Designing a nanobody against rat Cystatin-12

The target, Cystatin-12 from Rattus norvegicus: KFIEIDKNEEEFAMSMEHVLFHFNENQNDDFAYKFLRVRRSLRKKYTQKYLVDLEMGRTLCGKYDEDIDNCPLQEGPGEKKVRCTYIVETRVWVTEFTILNSTCVQT

The starting nanobody, numbered sequentially along its chain: QLQLVESGGGLVQAGGSLRLSCTASGSRGSMGWFRQGPGKEREFVAYILRYIGNTYYADSVKGRFTISRDNAKNTLYLQMNSLKSEDTAVYYCAALQVRGNTAYNVWGKGTRVTVSS

Co-folded model of the target and the binder:
């Protein structure tokens, strides 16, 4: 059963970081996406499985540019946002992250 | 293919400072430093997230070590101050890489730090 957790918890922050990395490595858009906000932050009770529900927005930078976190969002006609829900198994002690499920919709 | 090259290790007296560098070639996510002391298991030292920017430190190094990055140079740094003999170890740079649905660390060969009394 999934329970609410603090989005600032280290293991959740690392899970969220991996989601951002995975999304950008695998999406077809030439522009990089960056974090907008967390909608839900959950963990399956007695496990290291995290539900990461977040919104991301398209930036002006390419997805292989070095400094995505400082890149401005596209606004107006170029604005594009997605909401994704990921289930991530997180093994912080060995710094491994596995996507078990993912669903994204444009918003 | 991601490659990581560490530098900056050496011999230093207790109380001294060293700055380690790690140059990355290739796509990667979050980066960090781990270390392995004589007869010990590899342990986490410090980590910096690529997209969120948060930094994390092992309790044993908080307040003494600072992780930072220079994105223009594709270089990760570890500033080590107030060094203790217990900090003697081989320091490994690590960076996350994605293969399929899993992200895992790619490791450098390490750089040796020896802290003398």
């Amino acid at each position: 059963k999934f329970i609410e957790i603090d989005k600032n918890e280290e293991e959740f922050a690392m899970s969220m970081e991996h989601v951002l990395f995975h999304f950008n490595e695998n999406q077809n858009d030439d522009f990089a996406y960056k974090f907008l906000r967390v909608r839900r932050s959950l963990r399956k009770k007695y496990t290291q499985k995290y539900l990461v529900d977040l919104e991301m927005g398209r930036t002006l930078c390419g997805k292989y540019d070095e400094d995505i976190d400082n890149c401005p969002l596209q606004e107006g006609p170029g604005e594009k946002k997605v909401r994704c829900t990921y289930i991530v198994e997180t093994r912080v002690w060995v710094t491994e992250f596995t996507i078990l499920n993912s669903t994204c919709v444009q918003t | 293919q991601l490659q990581l090259v560490e530098s900056g290790g050496g011999l230093v007296q207790a109380g001294g400072s060293l700055r380690l560098s790690c140059t990355a070639s290739g796509s990667r996510g979050s980066m960090g430093w781990f270390r392995q002391g004589p007869g010990k298991e590899r342990e986490f030292v410090a980590y910096i997230l690529r997209y969120i920017g948060n930094t994390y430190y092992a309790d044993s190094v908080k307040g003494r070590f600072t992780i930072s990055r220079d994105n223009a140079k594709n270089t990760l740094y570890l500033q080590m101050n107030s060094l203790k003999s217990e900090d003697t170890a081989v320091y490994y740079c690590a960076a996350l890489q994605v293969r399929g649905n899993t992200a895992y660390n790619v490791w450098g060969k390490g750089t040796r730090v020896t802290v003398s009394s």

None of these binders has been made or tested, so all structures and outcomes are computed predictions.

Problem 1. What does p.Tyr47Asn/p.Leu49His/p.Tyr51Val/p.Thr102Phe do to the starting nanobody?

Solution. It becomes a far poorer predicted binder, with no reliable placement on the target. Binder Tyr51 originally lies against target Glu17, Leu20, Phe21, Asn24 and Ile68. Valine may be too small to cover that patch, though the other mutations could also contribute.

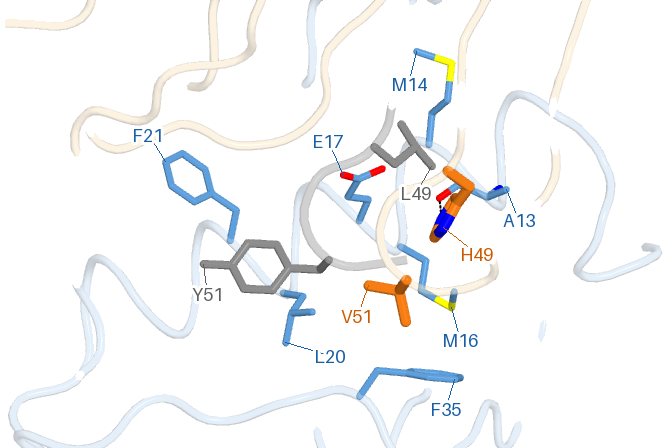
Mutations p.Tyr51Val/p.Leu49His with target Glu17, Leu20 and Phe21, showing old side chains in gray, new in orange and target residues in blue. Only one of the repeated predictions is pictured each time, with dashes for its possible hydrogen bonds; the text goes by what most predictions agree on, which may be fewer bonds.

Problem 2. How does the starting design fare with p.Ser27Met/p.Arg28Leu/p.Gly29Tyr/p.Leu96Trp?

Solution. It is predicted to bind much worse. The binder loses Ser27's hydrogen bond to target Glu25 and Arg28's salt bridge to target Glu66. Its new Tyr29 meets target Phe21, and its Trp96 spreads onto the target helix, but the added packing apparently does not compensate.

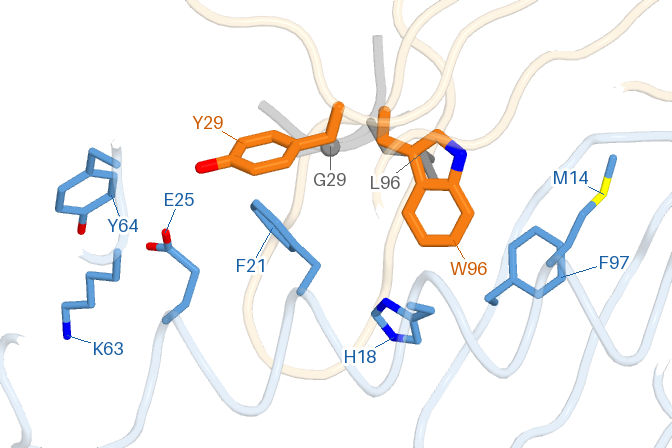
Mutations p.Leu96Trp/p.Gly29Tyr with target Met14, His18, Phe21 and Phe97.

Problem 3. What follows from p.Gly29Ile/p.Leu49His/p.Val98Leu/p.Asn101Leu?

Solution. This is a poorer predicted binder than the start. It sits differently on the target: binder residue 101 gives up backbone pairing with target Ile99 to lie against the helix, while binder residue 98 moves from target Phe21 to Met14 and Phe97.

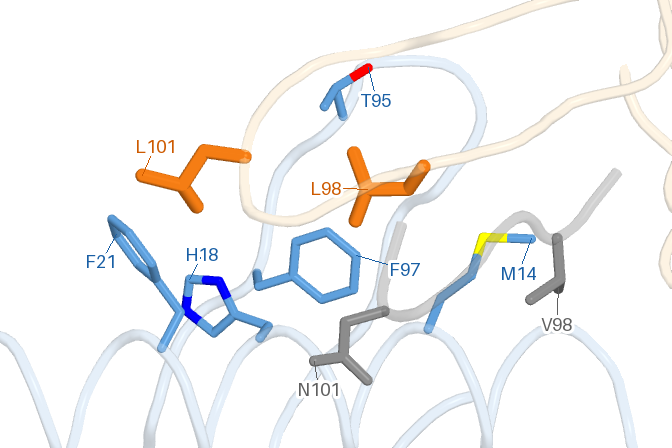
Mutations p.Asn101Leu/p.Val98Leu with target Met14, His18 and Phe21, the old binder overlaid on the new pose.

Problem 4. Does p.Arg28Thr/p.Ile52Leu/p.Gln97Gly/p.Asn105Leu help or hurt?

Solution. The variant is predicted to bind worse than the start. Binder Leu52 reaches target Phe35, and binder Leu105 pairs its backbone with target Thr95. However, the salt bridge to target Glu66 disappears, and binder Tyr51 loses touch with target Asn24 and Ile68. Glycine might also loosen the binder's loop at 97.

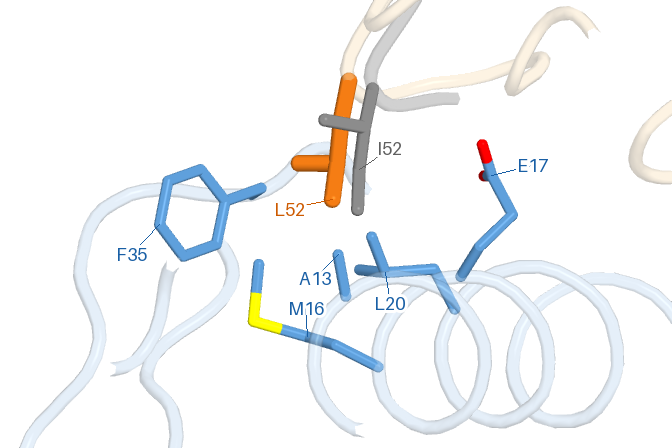
Mutation p.Ile52Leu with target Met16, Leu20 and Phe35.

Problem 5. What is the effect of p.Gly29Met/p.Leu49Arg/p.Tyr51Ile/p.Tyr56His?

Solution. A far poorer predicted binder results, so the start remains the best design so far. The pose changes, and binder residue 51 leaves its broad patch for target Glu9. Binder Arg49 forms a salt bridge with that glutamate but also approaches target Arg43, which may repel it.

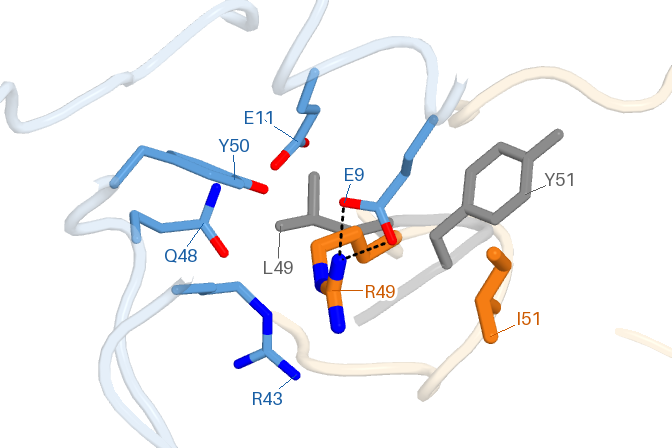
Mutations p.Tyr51Ile/p.Leu49Arg with target Glu9, Glu11 and Arg43, the old binder overlaid on the new pose.

Problem 6. How does p.Arg28Thr/p.Ile52Leu/p.Gly53Pro/p.Ala103Ser compare with the start?

Solution. It is predicted to bind better, and all four mutations carry forward. Binder Ser103 keeps the backbone pairing with target Phe97 and adds a hydrogen bond to target His18, while binder Leu52 again reaches target Phe35. Binder Pro53 makes no lasting contact here but may stiffen its loop. The first two mutations also appear in step 4, so the accompanying changes probably decide the difference.

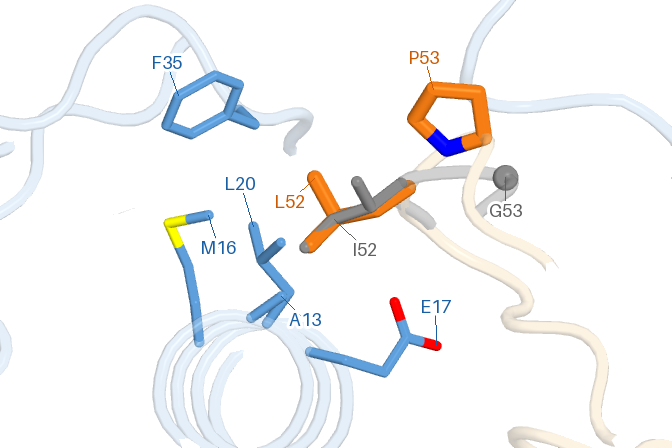
Mutations p.Ile52Leu/p.Gly53Pro with target Met16, Glu17, Leu20 and Phe35.

Problem 7. What happens on adding p.Leu49Glu/p.Tyr51Lys/p.Gln97Ile/p.Val98Phe?

Solution. The design is predicted to bind far worse, and its pose is too uncertain to read. Binder Leu49 previously rests on target Glu17, so glutamate could bring like charges together. Lysine also seems ill suited to the partly hydrophobic patch that binder Tyr51 covers.

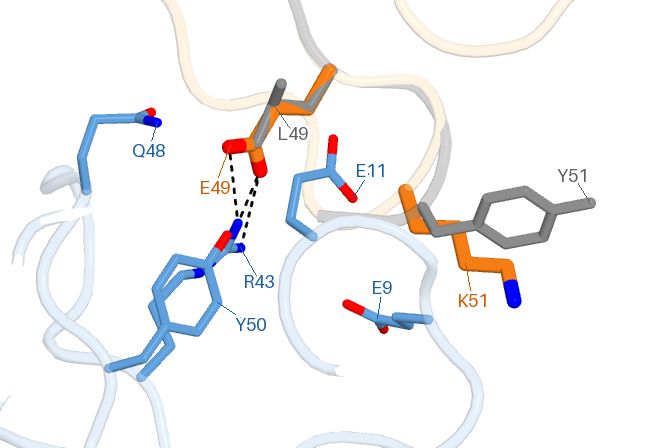
Mutations p.Tyr51Lys/p.Leu49Glu with target Glu9, Glu11 and Arg43, the old binder overlaid on the new pose.

Problem 8. How does the step 6 design respond to p.Leu96Asn/p.Asn101Asp/p.Tyr104Arg/p.Asn105Leu?

Solution. It is a better predicted binder and becomes the best design so far. Binder Arg104 forms a salt bridge with target Glu96, where tyrosine only grazed the target. Binder Leu105 pairs its backbone with target Thr95, and binder Asp101 keeps the pairing with target Ile99. Together they may secure this target strand, although none is tried alone.

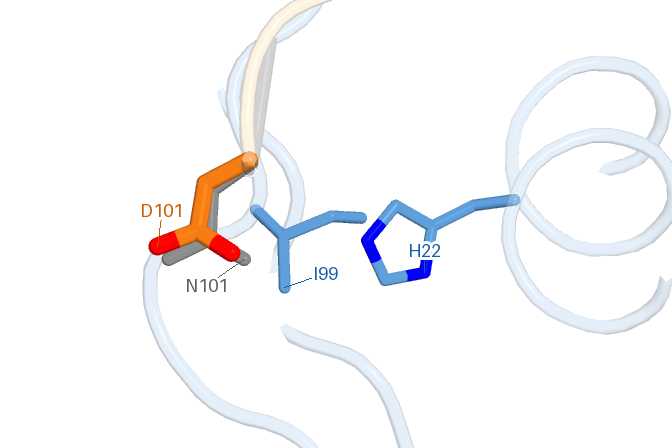
Mutation p.Asn101Asp with target His22 and Ile99.

Problem 9. What does p.Asn54Tyr do alone?

Solution. Predicted binding is about the same, and the mutation is not kept. The new ring rests on target Ala13, but binder Tyr56 loses contact with target Glu10, perhaps an even trade.

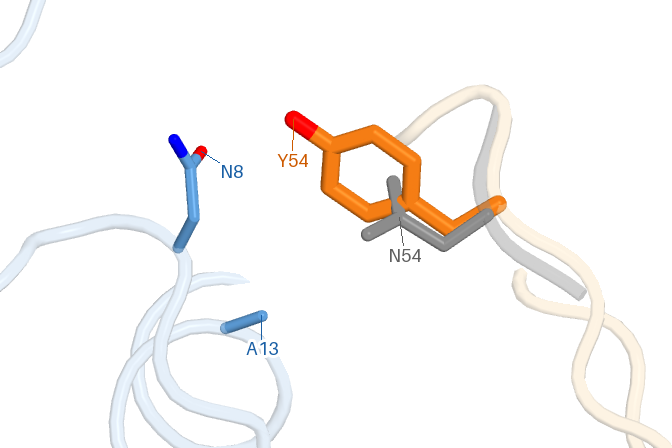
Mutation p.Asn54Tyr with target Asn8 and Ala13.

Problem 10. What about p.Arg50Ile?

Solution. This makes a poorer predicted binder. The backbone hydrogen bond to target Glu17 survives, but the bond to the backbone of target Lys63 is lost. Isoleucine lacks arginine's long, polar reach, which probably helps hold this target loop.

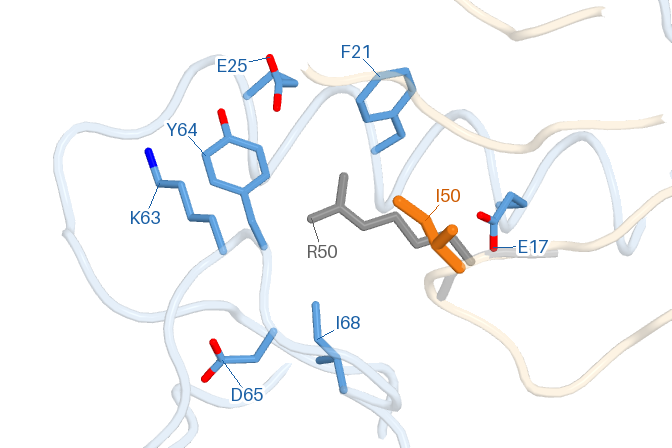
Mutation p.Arg50Ile with target Glu17 and Lys63.

Problem 11. Where does p.Tyr51Gly lead?

Solution. The nanobody is predicted to bind far worse. Glycine keeps the backbone bond to target Glu17 but loses all the ring's packing, and neighboring binder Leu52 lets go of that glutamate. This single mutation suggests that the tyrosine both anchors the interface and positions its loop.

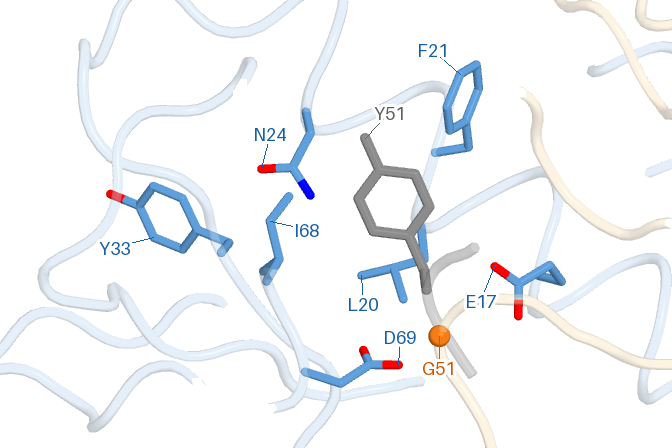
Mutation p.Tyr51Gly with target Glu17, Leu20, Phe21, Asn24 and Ile68.

Problem 12. How does p.Arg50Lys/p.Tyr51Met/p.Tyr56Arg/p.Thr102Ser fare?

Solution. It is a much poorer predicted binder than the step 8 design. Binder Lys50 and Arg56 gain salt bridges to target Glu66 and Glu10, respectively. Yet binder Met51 covers less than tyrosine, and binder Ser102 lacks the hydrogen bond to target Thr98. Charge pairing apparently cannot offset such losses.

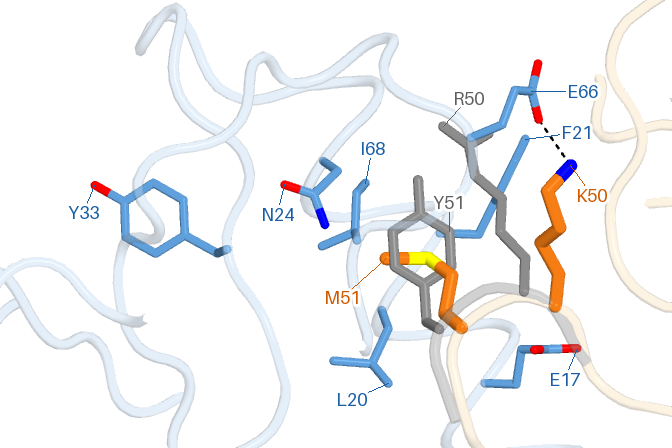
Mutations p.Tyr51Met/p.Arg50Lys with target Leu20, Phe21, Glu66 and Ile68.

Problem 13. What comes of p.Val98Leu?

Solution. The design is predicted to bind slightly better, and the mutation carries forward. Leucine touches the same target residues as valine, Phe21, His22 and Glu25, and its extra length may fit this helix face more snugly. Nearby, binder Asp101 gains a hydrogen bond to target His22.

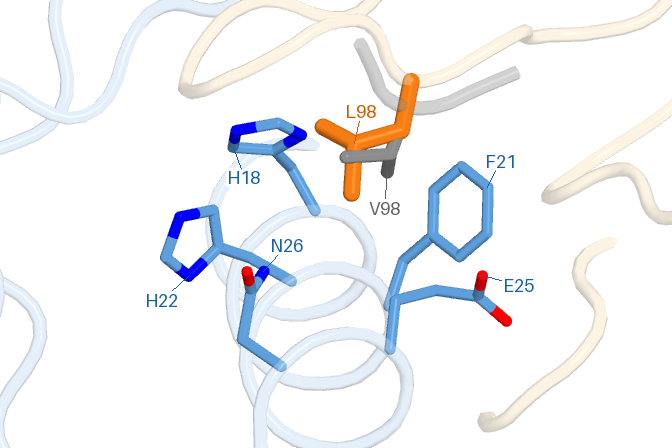
Mutation p.Val98Leu with target Phe21, His22 and Glu25.

Problem 14. What does adding p.Asn54Ile/p.Asn96Leu/p.Asp101Asn/p.Arg104Tyr do?

Solution. The variant is predicted to bind about equally well and is set aside. Binder Asn101 makes the same contacts as aspartate. Binder Tyr104 still lies on target Glu96 without the salt bridge, so that bridge is either dispensable or offset, perhaps by binder Leu96 meeting target Phe97.

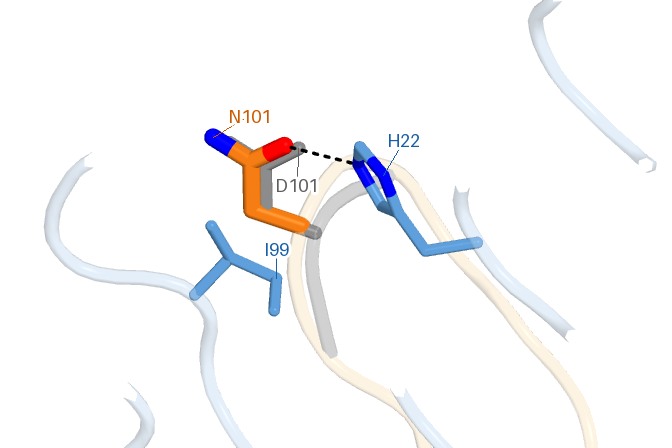
Mutation p.Asp101Asn with target His22 and Ile99.

Problem 15. How does p.Ser30Gly/p.Asn54Ile/p.Asn96Arg/p.Asp101Tyr compare with the best design so far?

Solution. It is predicted to bind worse. Binder Arg96 and Tyr101 both find contacts, and the pairing with target Ile99 persists. Binder Arg50 loses its bond to target Lys63, but the contacts offer no clear explanation.

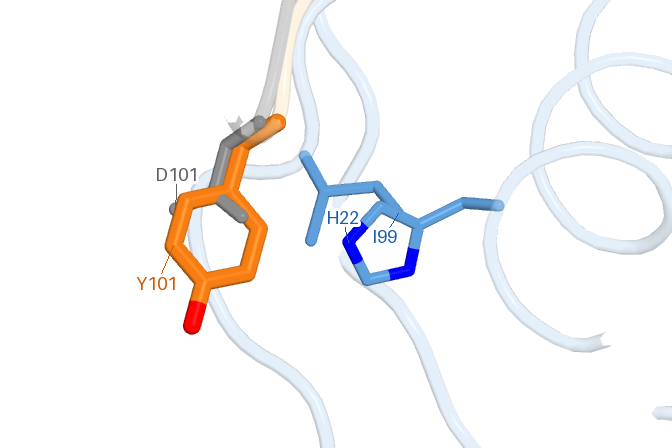
Mutation p.Asp101Tyr with target His22 and Ile99.

Problem 16. What does p.Ser30Gly do by itself?

Solution. Predicted binding hardly changes, and serine stays. Either residue only brushes target Glu17, which suggests that the setback in step 15 involves the other mutations.

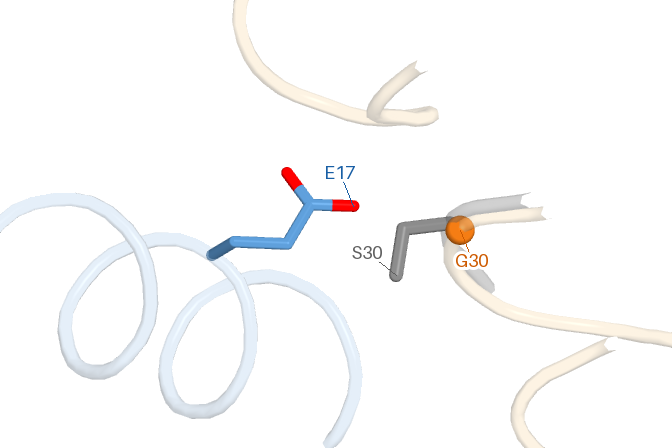
Mutation p.Ser30Gly with target Glu17.

Problem 17. What is the result of p.Pro53Lys?

Solution. It gives a comparable predicted binder and is not adopted. Lysine replaces proline's packing against target Asp69 with a salt bridge. Binder Arg50 meanwhile releases target Lys63, and binder Tyr51 leaves target Asn24 and Ile68, possibly canceling the gain.

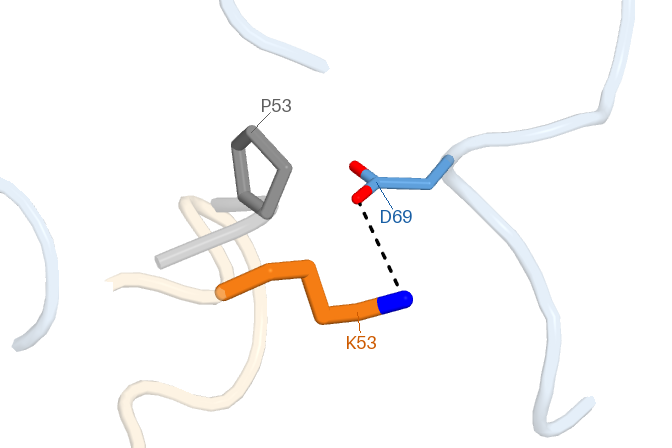
Mutation p.Pro53Lys with target Asp69.

The best design overall comes from step 13 and is predicted to bind far better than the start. It carries p.Arg28Thr/p.Ile52Leu/p.Gly53Pro/p.Leu96Asn/p.Val98Leu/p.Asn101Asp/p.Ala103Ser/p.Tyr104Arg/p.Asn105Leu.

Its sequence: QLQLVESGGGLVQAGGSLRLSCTASGSTGSMGWFRQGPGKEREFVAYILRYLPNTYYADSVKGRFTISRDNAKNTLYLQMNSLKSEDTAVYYCAANQLRGDTSRLVWGKGTRVTVSS

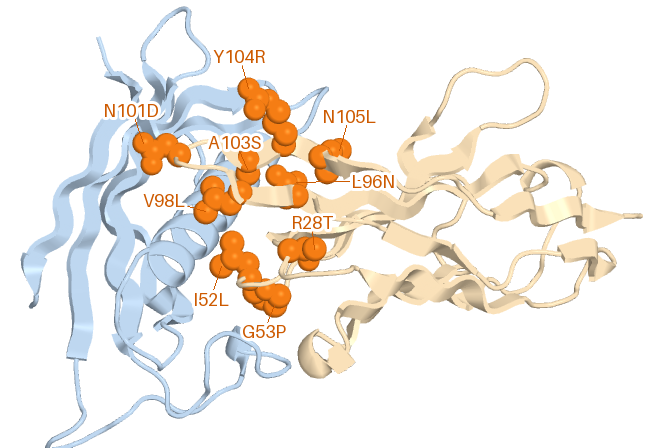
The final complex, with the target in pale blue, the binder in pale orange and side chains that differ from the start as orange spheres.

The predictions favor a binder that holds both the target helix around Glu17 to Phe21 and the target strand from Thr95 to Ile99. Facing the helix, they favor a large aromatic tyrosine at binder position 51 and hydrophobic leucines at 49, 52 and 98, with a long hydrogen bond donor, arginine, at 50 reaching the adjacent loop. Only positions 50, 51 and 98 among these are supported by single mutations.

Along the strand, the favored design pairs its backbone through binder positions 101, 103 and 105. It has aspartate or asparagine at 101, small hydroxyl side chains at 102 and 103, arginine or tyrosine at 104, and leucine at 105. Binder positions 30, 53 and 54 tolerate the single changes tried. The predictions argue against replacing binder Tyr51, putting a short hydrophobic residue at 50, or trading established packing for extra salt bridges.